Sidechain by sidechain: a minibinder for a bacterial UPF0102 protein

The target was CR982_06325, a bacterial UPF0102 protein, or possibly one domain of it. The site spanned a helix, neighboring strands and loops, and the C-terminal tail.

Target sequence: MDSRALGNIGETKASKYLEAKGFIIVERNYHYSRFSEIDIIAKKGDTYVFVEVKSDFKGNFGDPLLWINNRKIRNISKAAFAYIHKKKINNYNFRFDVITITKVENDFKINHIENSFEPIL

Starting binder, 67 residues: NEKEARLSKELRERLEEYERMLATMPENTRRFYQPFIRQIKEMLRNGGSAEDLREAIDLLRDLLENQ

This is the structural model for those sequences.
């Protein structure tokens, strides 16, 4: 299974997790530019949440949060800013979350880290 | 150098224009952008590479044009 297919499985699992938690999935795979995209845009109550999904189906990393770097954060931030302006979203709070999906033996561990980072330049 | 000074002047102009646009937005939206605005101001104060300045300029232009 190629990396794109594995990524799609992770995003689908994250989307279902978010829906089960009462989030509305607004959009998936929003692209601002070749390198600036958001995996999942969701909302709940008065908040829009821009979600980065990280999957480790092979168990190669102990803590997936350690491999999200400032360049990735900048790219996600740019996409979020562009989305808010393009859709003219008003009267909402905004935040960035990370969902990690790790394969542990014959099961999957989903970890939802709220307010994972601030937007940066 | 002259290239960085020119880019800094342009970045300052684009930031002023963008801040005027942000002033028309609700407080929640303005608050979300404050870390981004602060970082651009720090870049202008402390100096940035031509590449960093150009990236910031391009982003501000694109955000302004998507209105």
């Amino acid at each position: 299974m190629d990396s794109r297919a594995l990524g799609n499985i992770g995003e689908t699992k994250a989307s279902k997790y978010l829906e089960a938690k009462g989030f509305i999935i607004v959009e998936r795979n929003y692209h601002y530019s070749r390198f600036s995209e958001i995996d999942i845009i969701a909302k709940k109550g008065d908040t829009y949440v821009f979600v980065e999904v990280k999957s480790d189906f092979k168990g190669n990393f102990g803590d997936p949060l350690l491999w999200i770097n400032n360049r990735k954060i900048r790219n996600i931030s740019k996409a979020a800013f562009a989305y808010i302006h393009k859709k003219k979203i008003n009267n909402y709070n905004f935040r960035f979350d990370v969902i990690t999906i790790t394969k542990v033996e014959n099961d999957f561990k989903i970890n939802h880290i709220e307010n994972s980072f601030e937007p940066i330049l | 150098n002259e290239k960085e000074a020119r880019l800094s002047k342009e970045l300052r102009e684009r930031l002023e224009e963008y801040e005027r646009m942000l002033a028309t937005m609700p407080e929640n939206t303005r608050r979300f952008y404050q870390p981004f605005i602060r970082q651009i101001k720090e870049m202008l104060r402390n100096g940035g590479s031509a590449e960093d300045l150009r990236e910031a300029i391009d982003l501000l232009r694109d955000l302004l044009e998507n209105q």

All structures and binding effects here are predictions from modeling, not measurements. Each mutant was made from the running best binder and compared with it.

Mutant 1. N28Q/T29L/Q39A, all in the binder's second helix, underperformed the starting design in silico. Neither sequence had a reliable pose on the target, so no contacts could explain the difference.

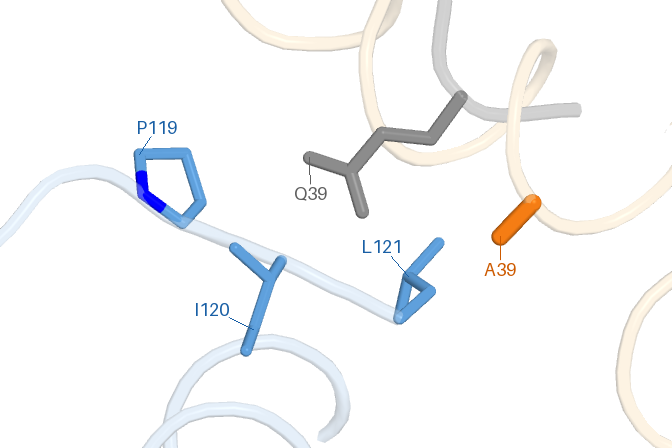
Q39A near target P119, I120 and L121, with the old side chain gray, the new one orange and target residues blue. Each close-up shows one of several predicted models, with close polar atoms joined by dashes; a bond that most other predictions lack is treated as absent in the text.

Mutant 2. T29L/Y33A/F36M was predicted to improve binding greatly and became the running best. A credible pose emerged, with all three new side chains of helix 2 against target F81. L29 also touched target I84 and N90, while M36 reached P119, I120 and L121. Replacing two aromatics with smaller or more flexible groups may have let the helix settle onto this hydrophobic patch, though no mutation was tested alone.

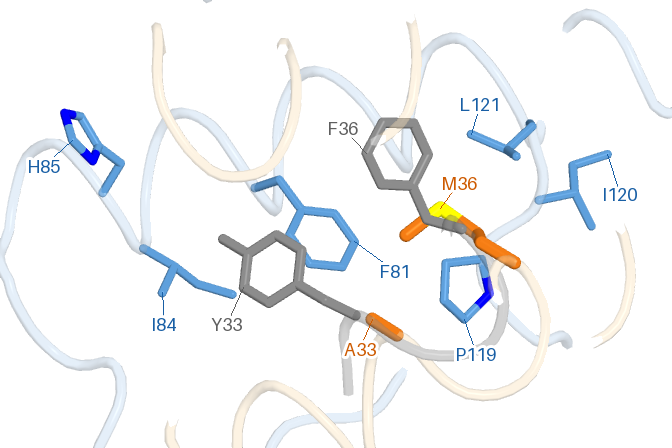
F36M and Y33A with target F81, I84, H85 and P119 to L121.

Mutant 3. P26K/N28R/A33I scored far below the running best, and the pose became uncertain. Binder P26, in the loop before helix 2, had rested on target N90, and N28 had hydrogen-bonded to the backbone of target N91 and Y92. Isoleucine may also have crowded target F81 where alanine had fitted.

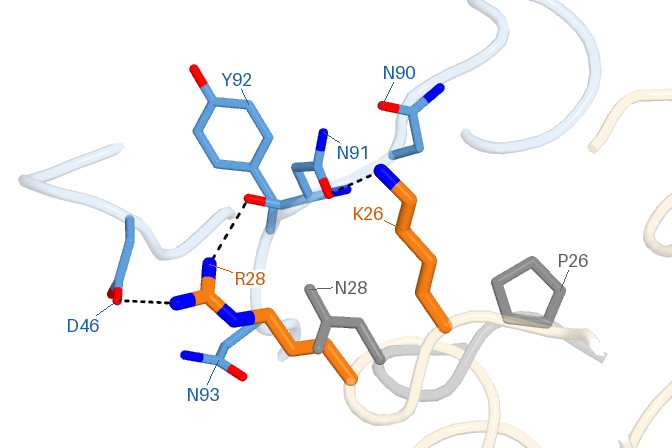
N28R and P26K with target D46 and N90 to N93.

Mutant 4. L29A/P35L/M36E came out far behind in the prediction, with no dependable pose. Binder L29 and M36 had covered target F81, and P35 had lain against target E118 and P119. Shortening the leucine and putting a charge in place of methionine probably undermined the hydrophobic center.

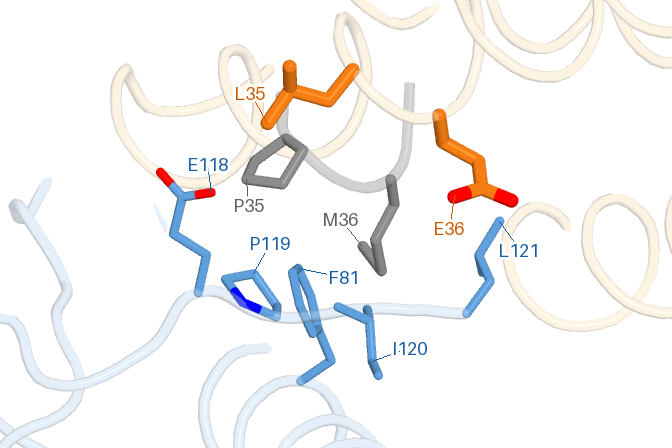
M36E and P35L overlaid on the earlier pose, with target F81 and E118 to L121.

Mutant 5. I40D/A56M/L59V was predicted to impair binding severely, and the model could no longer place the binder reliably. I40 in helix 2 and L59 in helix 3 had packed against target L121, which A56 grazed. Aspartate was a plausible culprit, being a poor neighbor for a leucine.

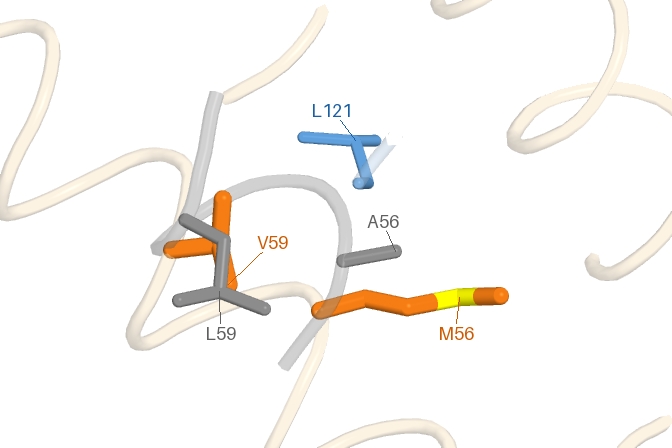
L59V and A56M overlaid on the earlier pose, beside target L121.

Mutant 6. M36W/L60M/Q67T was much inferior by the score, although it stayed docked. W36 kept methionine's partners, M60 lost a faint touch on target L121, and the terminal T67 traded a hydrogen bond to target Y32 for a backbone one to K88. Binder Y18 gained target H85, but L29 lost F81 and N90. The bulky tryptophan may have shifted helix 2.

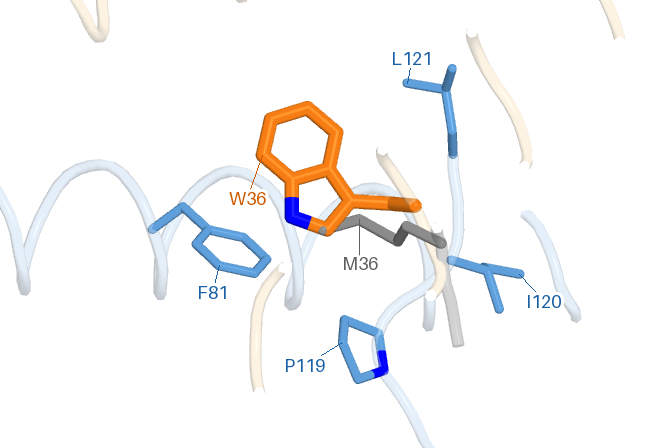
M36W with target F81, P119, I120 and L121.

Mutant 7. N28T/F32Y/L59Q underperformed badly in silico and lacked a convincing pose. Binder F32 had nestled among target F50, F81, I84, F94, F96 and P119, where a tyrosine hydroxyl would probably be costly to bury. The other mutations replaced the binder's hydrogen-bonding N28 and put a polar group where L59 had met target L121.

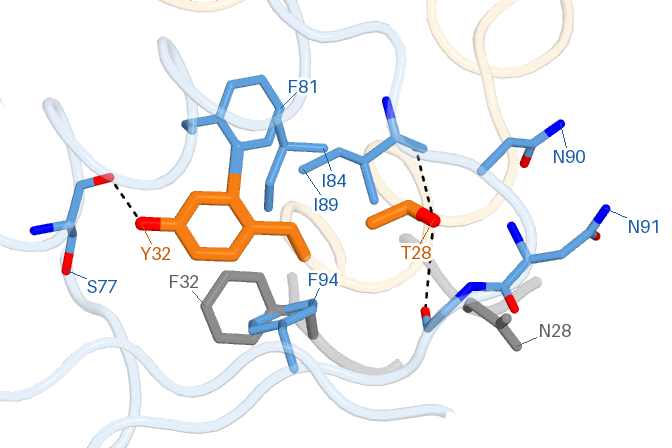
F32Y and N28T with target residues including F81, I84, N91, Y92 and F94.

Mutant 8. Q39A/G48A/L63I scored well below the running best, leaving the pose in doubt. Binder Q39 had packed on target I120 and L121 and hydrogen-bonded to the L121 backbone, a bond alanine's side chain cannot make. Binder L63 had touched target K78, while G48 had no regular partner.

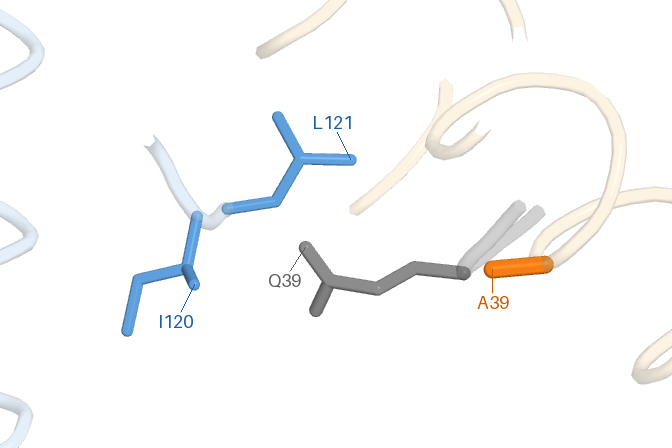
Q39A overlaid on the earlier pose, with target I120 and L121.

Mutant 9. For P26A/R31I/Q67N, predicted binding was far weaker and no clear pose remained. Isoleucine could not reproduce the hydrogen bond from binder R31 to target N93. The mutant also changed the proline on target N90 and shortened Q67, which had reached target Y32, F81, A82 and H85.

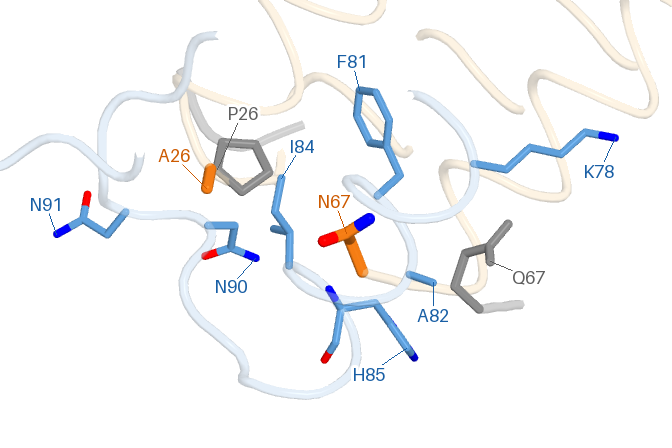
Q67N and P26A overlaid on the earlier pose, with target residues including F81, A82, H85 and N90.

Mutant 10. F32I/R38H/I40Y came out a long way behind in the prediction, without a trustworthy pose. Isoleucine probably filled the hydrophobic pocket less well than the binder's flat F32 ring. Histidine was also unlikely to sustain R38's salt bridge to target E118, and tyrosine added bulk beside target L121.

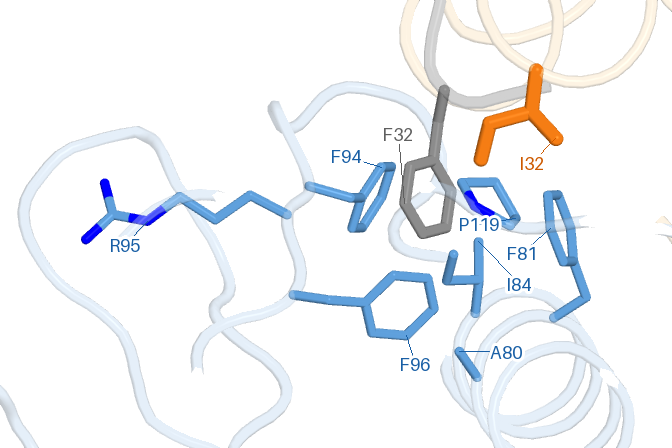
F32I overlaid on the earlier pose, with target residues including F81, I84, F94, F96 and P119.

Mutant 11. Q39M/A56G/L60F was far inferior by the score, with no settled placement. Methionine roughly matched glutamine's size but lacked the amide that had bonded to the backbone of target L121. Binder A56 and L60 had only brushed that leucine, though glycine could have destabilized helix 3.

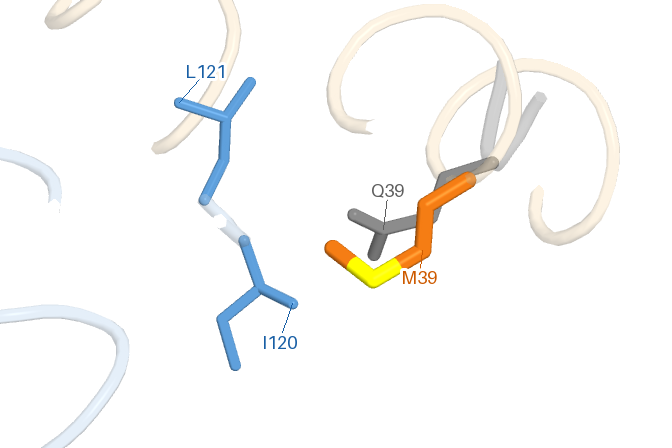
Q39M with target I120 and L121.

Mutant 12. P26V/N28L/L60I was predicted to impair binding sharply, and its pose was unreliable. Beyond the conservative change at binder position 60, it set two aliphatic side chains beside the target's polar N90 to Y92 loop. Leucine could not replace the hydrogen bonds of binder N28.

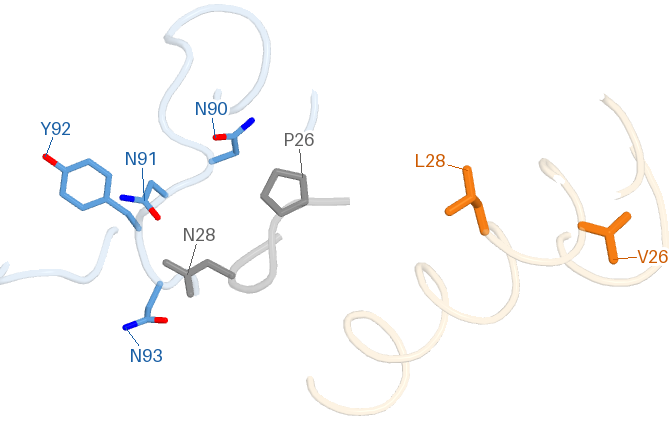
N28L and P26V overlaid on the earlier pose, with target N90 to N93.

Mutant 13. K3E/P26S/N28Q outperformed the running best in silico and replaced it. Where proline had only packed, S26 hydrogen-bonded to target N90 through both side chain and backbone, and to the backbone of N91. Q28 gave up asparagine's hydrogen bonds but packed along target N91 to N93, while E3 stayed out of contact. Binder Y18 and M25 gained target H85, although L29 lost F81 and N90, and F32 lost F50. Serine's fit to the polar loop was a plausible, but not isolated, cause.

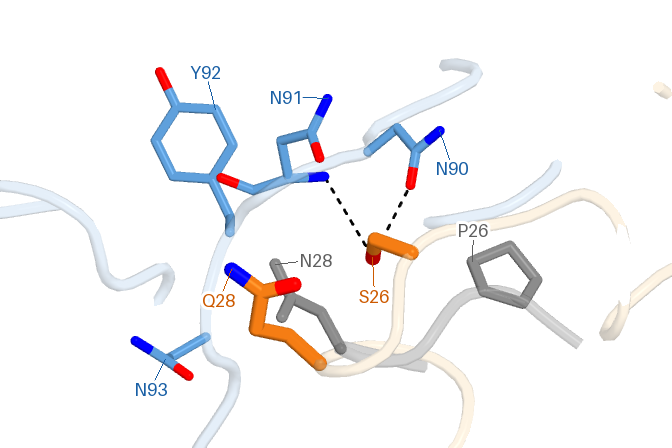
N28Q and P26S with target N90 to N93.

Mutant 14. L59F/L63H/Q67T scored far below the new running best. In helix 3, F59 gained target F81 but lost Y32, and H63 lost leucine's contact with target H85. T67 dropped a backbone hydrogen bond to target K88. Binder S26 also lost two hydrogen bonds, suggesting that the disturbance spread across the interface.

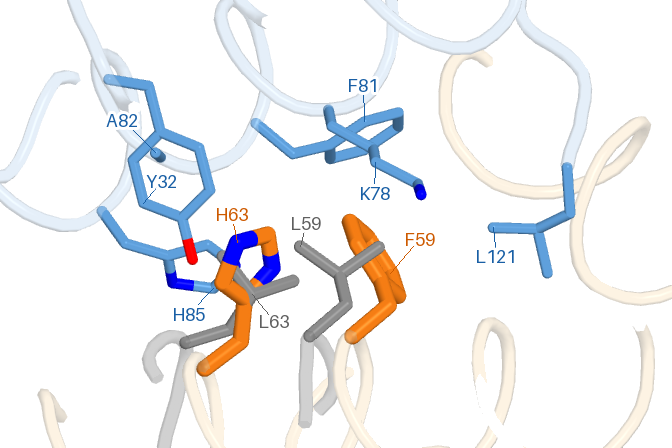
L63H and L59F with target Y32, K78, F81, A82, H85 and L121.

Mutant 15. K9A/N46Y/E65A came out ahead in the prediction and was carried forward. These positions, one in each helix, had no steady contact with the target before or after. Binder N66 newly packed on target H85, but the contacts did little to explain the gain.

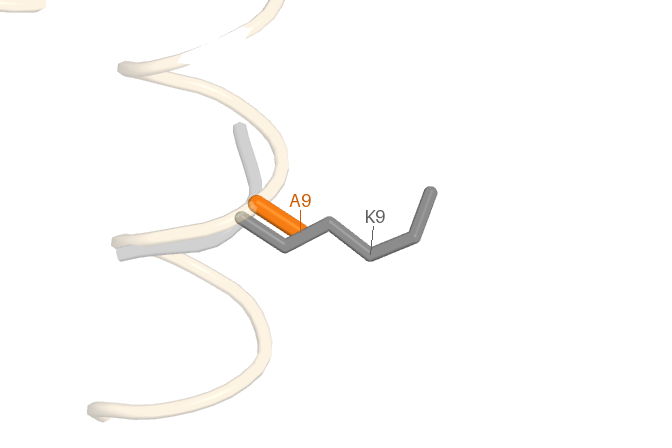
K9A, with no target residue close enough to draw.

Mutant 16. R45K/S49R/L63A underperformed the running best by a wide margin in silico. Binder positions 45 and 49 remained out of contact, but A63 kept only target F81, where leucine had also covered A82 and H85. Binder Y18 and M25 lost H85 too, so L63 may have helped seat the binder on the target helix.

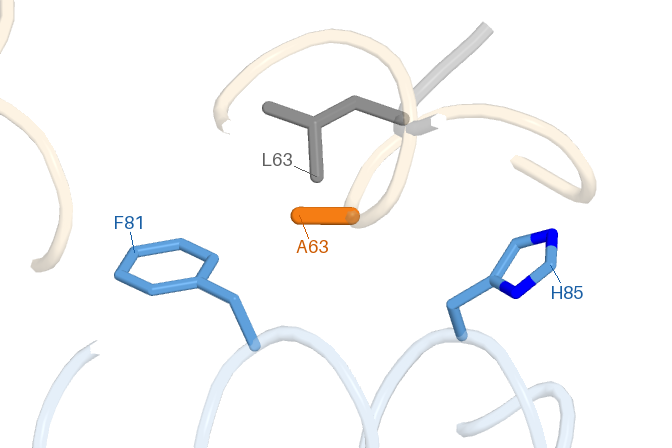
L63A, with the old binder overlaid on the new pose, beside target F81 and H85.

The overall best was mutant 15, carrying K3E/K9A/P26S/N28Q/T29L/Y33A/F36M/N46Y/E65A. It scored far above the start and had a confidently predicted interface.

Final binder: NEEEARLSAELRERLEEYERMLATMSEQLRRFAQPMIRQIKEMLRYGGSAEDLREAIDLLRDLLANQ

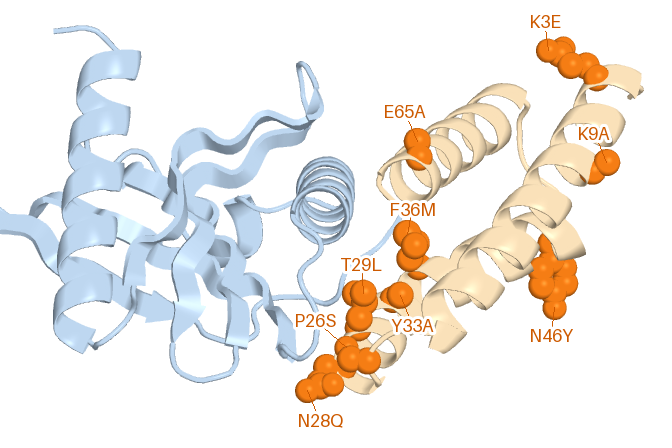
The final complex, with the target pale blue, the binder pale orange and side chains that differ from the start as orange spheres.

The predictions favored a hydrophobic center on binder helix 2: phenylalanine at 32 among target F81, I84, F94, F96 and P119, supported by leucine at 29, a small alanine at 33 and flexible methionine at 36. At the target's tail, they favored P35 on P119, I40 on L121 and an amide at 39 to bond with the backbone. Helix 3 contributed leucines at 59 and 63, against target K78 and the F81/A82/H85 face respectively.

The favored rim was more polar, with binder S26 bonding to target N90, Q28 lying along N91 to N93, and Y18, D62 and N66 bonding to target H85, Y32 and K88 respectively.

Because mutations came in threes, individual blame remained an inference. Still, the predictions argued against charge at binder positions 36 or 40, extra bulk at 33 or 36, aliphatic residues at 26 or 28, and replacing F32, Q39, L59 or L63.